Scientist: The target is a Staphylococcus DUF1798 domain-containing protein: MNYQELLHLHQCIHDLVQHIELYHYAIHEDSKHKASYRQRIVDYVETERERLNQLSPSTLTFYHHKYLHHLNYLADHPLDELQAGHKSAYIVDTQRQFLSLYHQIHAVLFD

The starting design is a 69-residue minibinder: SPRLTPEAMDELERLYPEALRRARARPGGRNPAGFSEEEINARINEAFSRFLAGEISEDETIAAFRALL

Predicted starting complex, target first:
């Protein structure tokens, strides 16, 4: 197992969860910066999909494939896709999926 | 690129930890199918790579994981 790449994946997922959290707060506060926070997520998702696609197949783990699966879904279904009443639930569910993966990787690395 | 359904991903998430658990539980570190943890991870990566290349279906990917138990 490549621990350095798995550690990097762990940090990348944490950063994405933080970006989603900031957008979620911006929505709830009706911040003038919410479009900027949304764009950060879009840009981060595309950067990460590109990075994963450039990795050697022998470097990828089950957790990399699970991450790519969720990134692809988010790329296809942006967080602002739904009407306002459903947007918060979708944001929370999306964050929960990535946070769950983060915790799975954390257990592999440190427990 | 081909994409797994959520149902298929859920099944893979069930199968992968079980394959590892069986290998870790046995003397010599090999599961009943004869695979070590290292061999399980290699076969998982191969199955995903073939799925993403369009060489095998979602069902064939699940079957590849089941063969590791």
């Amino acid at each position: 197992m490549n621990y350095q790449e798995l550690l990097h994946l762990h940090q990348c997922i944490h950063d994405l969860v933080q970006h989603i959290e900031l957008y979620h707060y911006a929505i709830h506060e009706d911040s003038k910066h919410k479009a900027s926070y949304r764009q950060r997520i879009v840009d981060y998702v595309e950067t990460e999909r590109e990075r994963l696609n450039q990795l050697s197949p022998s470097t990828l783990t089950f957790y990399h494939h699970k991450y790519l699966h969720h990134l692809n879904y988010l790329a296809d279904h942006p967080l602002d896709e739904l009407q306002a009443g459903h947007k918060s639930a979708y944001i929370v569910d999306t964050q929960r999926q990535f946070l769950s993966l983060y915790h799975q990787i954390h257990a592999v690395l440190f427990d | 690129s081909p994409r797994l359904t959520p149902e298929a991903m859920d099944e893979l998430e069930r199968l992968y930890p079980e394959a590892l658990r069986r290998a870790r539980a046995r003397p010599g570190g090999r599961n009943p199918a004869g695979f070590s943890e290292e061999e399980i991870n290699a076969r998982i990566n191969e199955a995903f790579s073939r799925f993403l290349a369009g060489e095998i279906s979602e069902d064939e990917t699940i079957a590849a994981f089941r063969a590791l138990l």

Where do they meet?

Colleague: At a mostly helical target surface comprising R49, P57, F62, H65, K66, L68, H69, N72, Y73, D76 and Q104, plus loop residue L60. All structures and binding outcomes here are computed, not measured.

Scientist: Binder M9, in helix 1, rests against target K66 and H69. Can I order M9F without worrying about losing binding?

Colleague: No, binding likely drops sharply. No reliable pose emerges, so contacts can't say why. Perhaps this design cannot accommodate a rigid ring in place of flexible methionine.

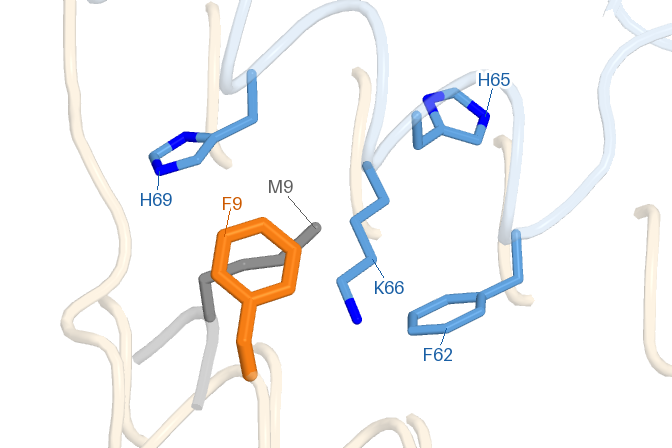
M9F near target F62, H65, K66 and H69, with the old side chain gray, the new one orange and target residues blue. Only one of the repeated predictions is pictured each time, with dashes for its possible hydrogen bonds; some don't hold up in repeat predictions, and the text doesn't count them.

Scientist: Y16, also in helix 1, touches target F62. What happens to binding with Y16M?

Colleague: It likely goes far down, with no dependable pose. Methionine may be a poor substitute for a ring against F62.

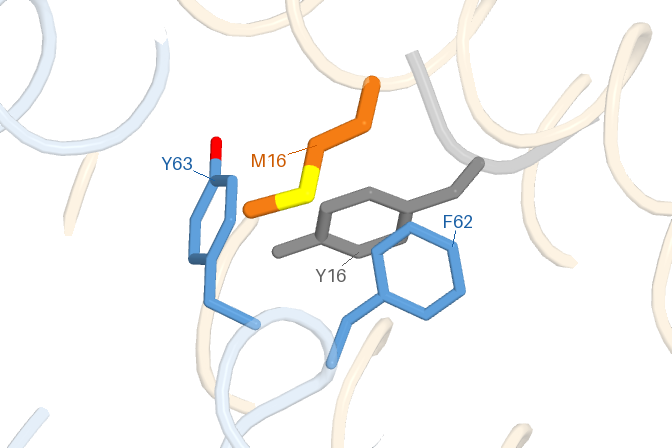
Y16M with target F62 and Y63.

Scientist: Is Y16I tolerated at that same contact?

Colleague: No, much of the predicted affinity is lost, and placement is again uncertain. Hydrophobicity alone seems insufficient here.

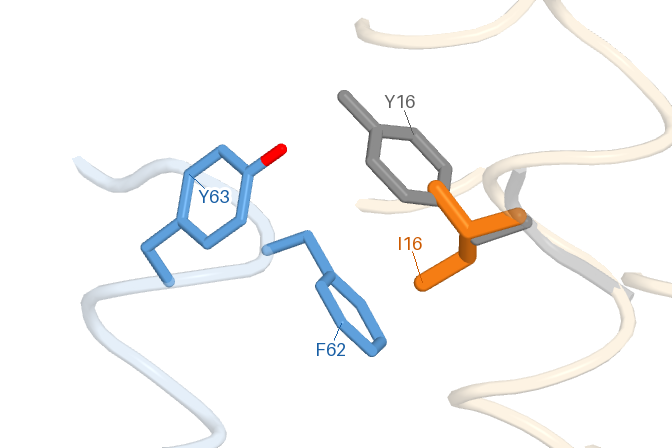
Y16I overlaid on the earlier pose, with target F62 and Y63.

Scientist: F48, in binder helix 2, lies against target F62 and H65. Does F48T undermine what the design already does well?

Colleague: Yes, severely, in the prediction. No convincing complex forms; small, polar threonine probably cannot fill the ring's space.

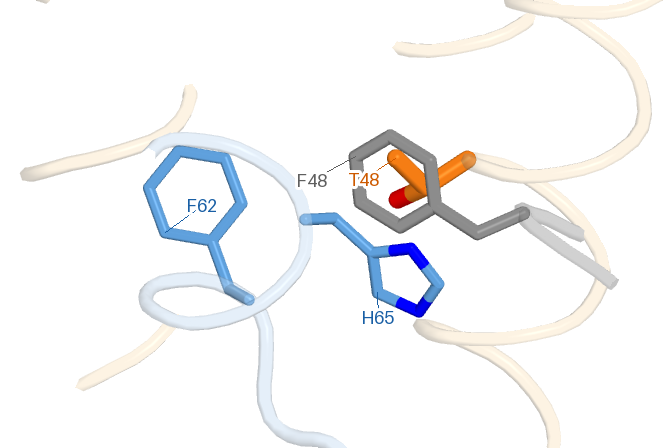
F48T with target F62 and H65.

Scientist: E13, in helix 1, touches target F62 and forms a salt bridge with K66. Might E13Q bind more poorly?

Colleague: Yes, far poorer binding is expected, without a settled pose. Glutamine keeps the size but removes the charge, suggesting the salt bridge matters.

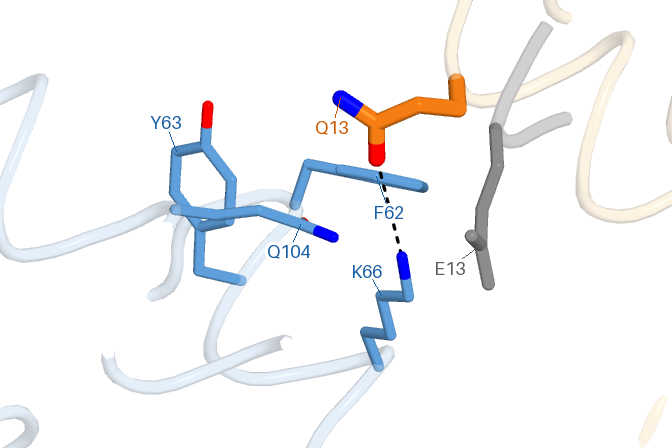
E13Q with target F62, Y63, K66 and Q104.

Scientist: P6, in helix 1 of the starting design, has no consistent target contact. Would P6N be worth keeping?

Colleague: Yes, predicted binding improves greatly, making this the current lead. N6 hydrogen-bonds to target H69, which proline's side chain cannot do, and that plausibly explains the gain.

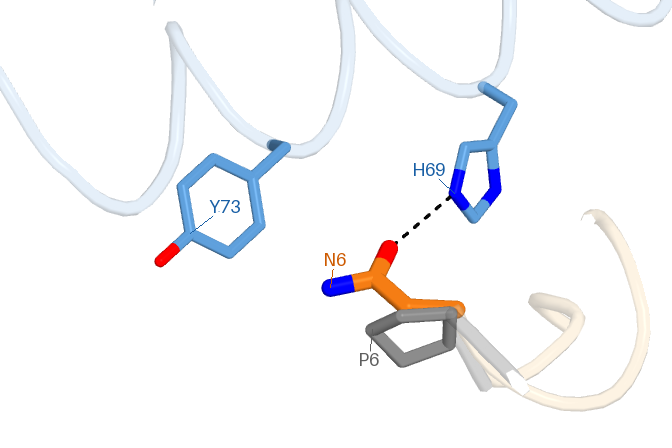
P6N with target H69 and Y73.

Scientist: A33 sits in a binder loop, without lasting target contact. Can I order A33L without risking binding?

Colleague: No, binding likely drops. Leucine doesn't engage the target either, so contacts leave this unexplained.

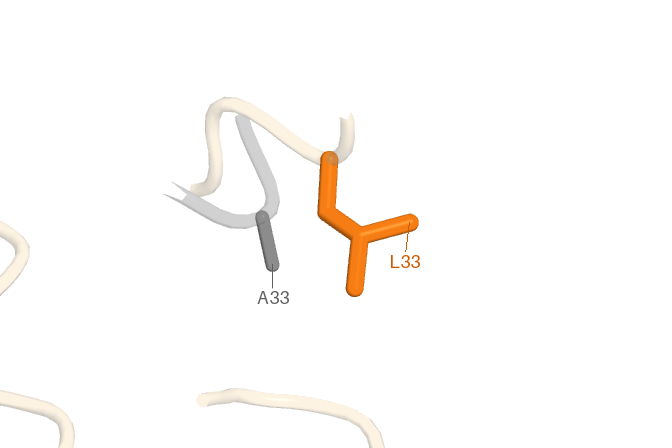
A33L, with no target residue close enough to draw.

Scientist: L52, in helix 2, only grazes target H65. What happens with L52Y?

Colleague: Binding likely goes up, and Y52 joins N6 in the current lead. The tyrosine settles against target L68, probably reaching hydrophobic surface that leucine could not.

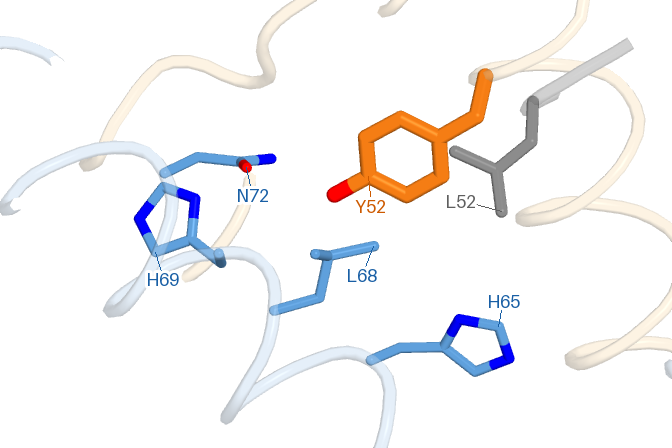
L52Y with target H65, L68, H69 and N72.

Scientist: This step combines T5S, M9F and A19I. Binder loop residue T5 brushes target H69, M9 meets target K66 and H69, and A19 in helix 1 makes no stable contact. Is the combination tolerated?

Colleague: Yes, and predicted affinity even improves, so all three are kept. F9 spans target F62, H65, K66 and H69. S5 still brushes H69, I19 stays off the interface, and binder I44 loses contact with F62. The ring's broader packing may help, but M9F alone was strongly unfavorable in the starting design. Its companions or the earlier mutations could make the difference, so none gets sole credit.

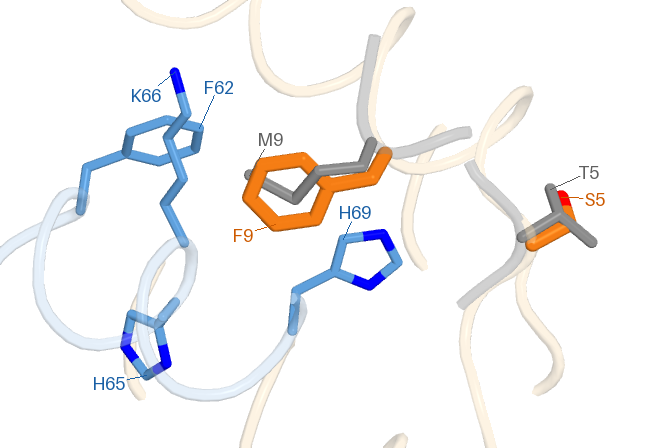
M9F and T5S with target F62, H65, K66 and H69.

Scientist: Binder loop residue R3 touches target N72 and pairs with D76, near the like-charged R49. Y16 meets target F62. N45, in helix 2, lies against target L60 and hydrogen-bonds to H65 and the P57 and L60 backbone. Does combining R3T, Y16I and N45F undermine the current lead?

Colleague: Yes, modelled binding falls steeply, with no trustworthy pose. Threonine cannot keep the salt bridge, phenylalanine's side chain cannot make those hydrogen bonds, and Y16I was already unfavorable alone. Any could contribute.

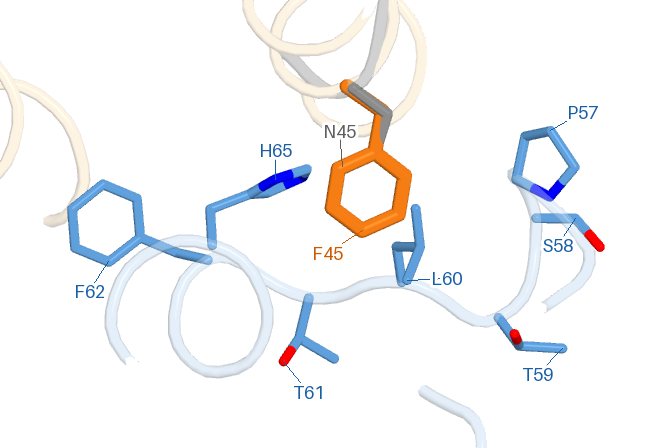
N45F overlaid on the earlier pose, with target P57, L60, F62 and H65.

Scientist: Binder N6 bonds to target H69, Y16 touches target F62, and N41 in helix 2 skims target L60. Might N6P, Y16R and N41D together bind more poorly?

Colleague: Yes, much poorer binding is expected. P6 and D41 make no steady contact, though R16 still meets F62. Binder F9 shifts from target F62 and H65 toward H70, and E13 leaves F62, while binder N45 gains target T61 and the F62 backbone. Losing the H69 bond may contribute, but the mutations aren't separated.

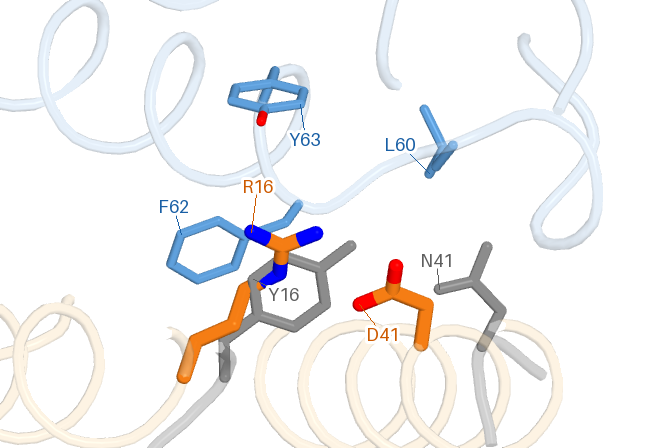
Y16R and N41D with target L60, F62 and Y63.

Scientist: Back to binder F48, against target F62 and H65. Would F48S be worth adopting?

Colleague: No, predicted binding declines heavily. S48 retains only H65. Binder N6 loses its hydrogen bond, and F9 trades target F62 and H65 for H70. Binder L12 and I44 now touch F62, suggesting a rearrangement around the missing ring.

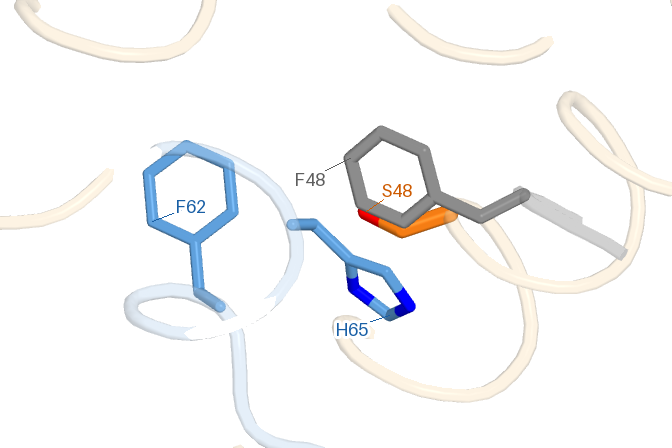
F48S with target F62 and H65.

Scientist: Can I order F48M at that spot without losing binding?

Colleague: No, binding likely drops, though less than with serine. M48 keeps both target contacts, but the N6 bond disappears and F9 shifts as before. Binder L12 picks up target F62, and N45 target T61. Methionine probably supplies bulk without the ring's shape.

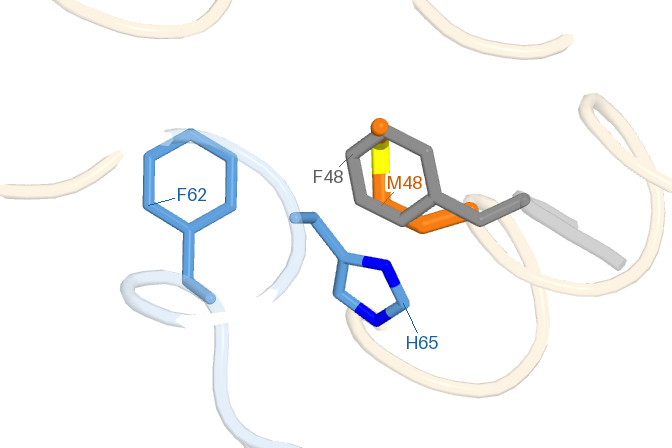
F48M with target F62 and H65.

Scientist: Binder R3 engages target N72 and D76, S5 grazes target H69, and F65 in binder helix 3 touches target F62. What happens with R3Y, S5N and F65Y together?

Colleague: Binding likely plummets, and the pose is unresolved. Removing the salt bridge or burying a hydroxyl beside F62 could be costly, but this step isolates neither.

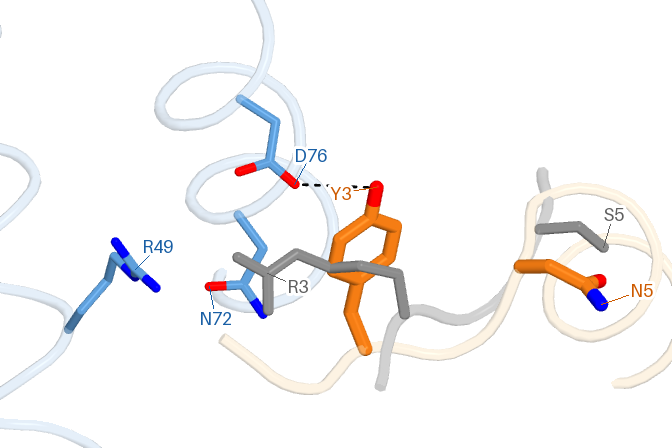
R3Y and S5N with target R49, N72 and D76.

Scientist: Binder E13 now hydrogen-bonds to target Q104, besides contacting F62 and K66. Is E13R tolerated?

Colleague: No, a large affinity loss is predicted, with no reliable placement. Arginine may repel K66; together with E13Q, this points to a need for negative charge.

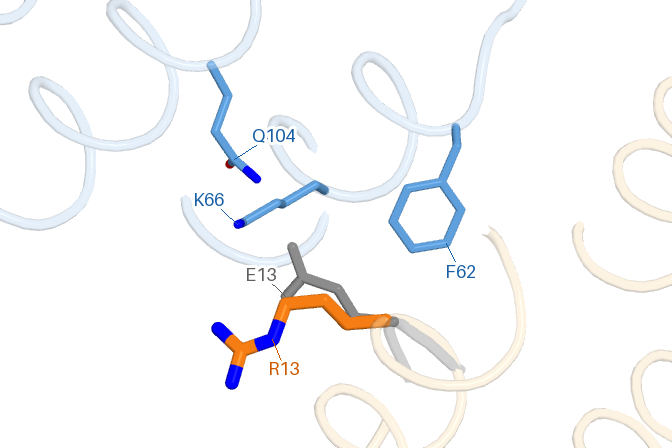
E13R overlaid on the earlier pose, with target F62, K66 and Q104.

Scientist: Binder Y52 rests on target L68. Does Y52F undermine the current lead?

Colleague: Yes, binding is expected to weaken. F52 still meets L68, so the hydroxyl seems useful, although the contacts don't reveal how.

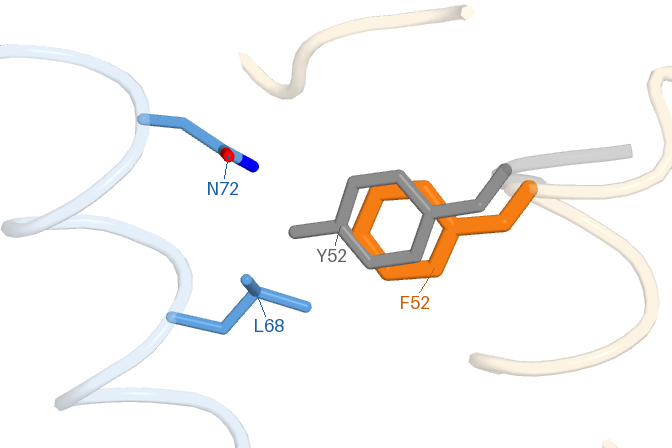
Y52F with target L68 and N72.

Scientist: Which design comes out best overall?

Colleague: The one carrying T5S, P6N, M9F, A19I and L52Y, with a confidently modelled interface and far better predicted binding than the start: SPRLSNEAFDELERLYPEILRRARARPGGRNPAGFSEEEINARINEAFSRFYAGEISEDETIAAFRALL

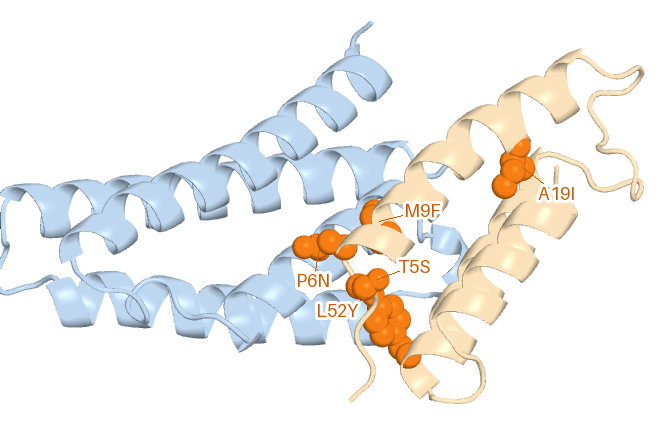
The final complex, with the target pale blue, the binder pale orange and side chains that differ from the start as orange spheres.

Scientist: So what does this target want from a binder?

Colleague: The predictions favor aromatic rings around target F62, supplied by binder Y16, F48 and F65, although F65 is never varied alone. F9 fits too, but is favored only alongside the other retained mutations. Beside target L68, tyrosine at binder position 52 is preferred to leucine or phenylalanine.

Around that core, they favor asparagine at 6 for target H69 and glutamate at 13 for target K66 and Q104. Binder R3, paired with target D76, and N45, bonded to the target backbone, look worth preserving, though that evidence comes from combined mutations. They argue against removing the rings at 16 or 48, neutralizing or reversing the charge at 13, and putting leucine at loop position 33.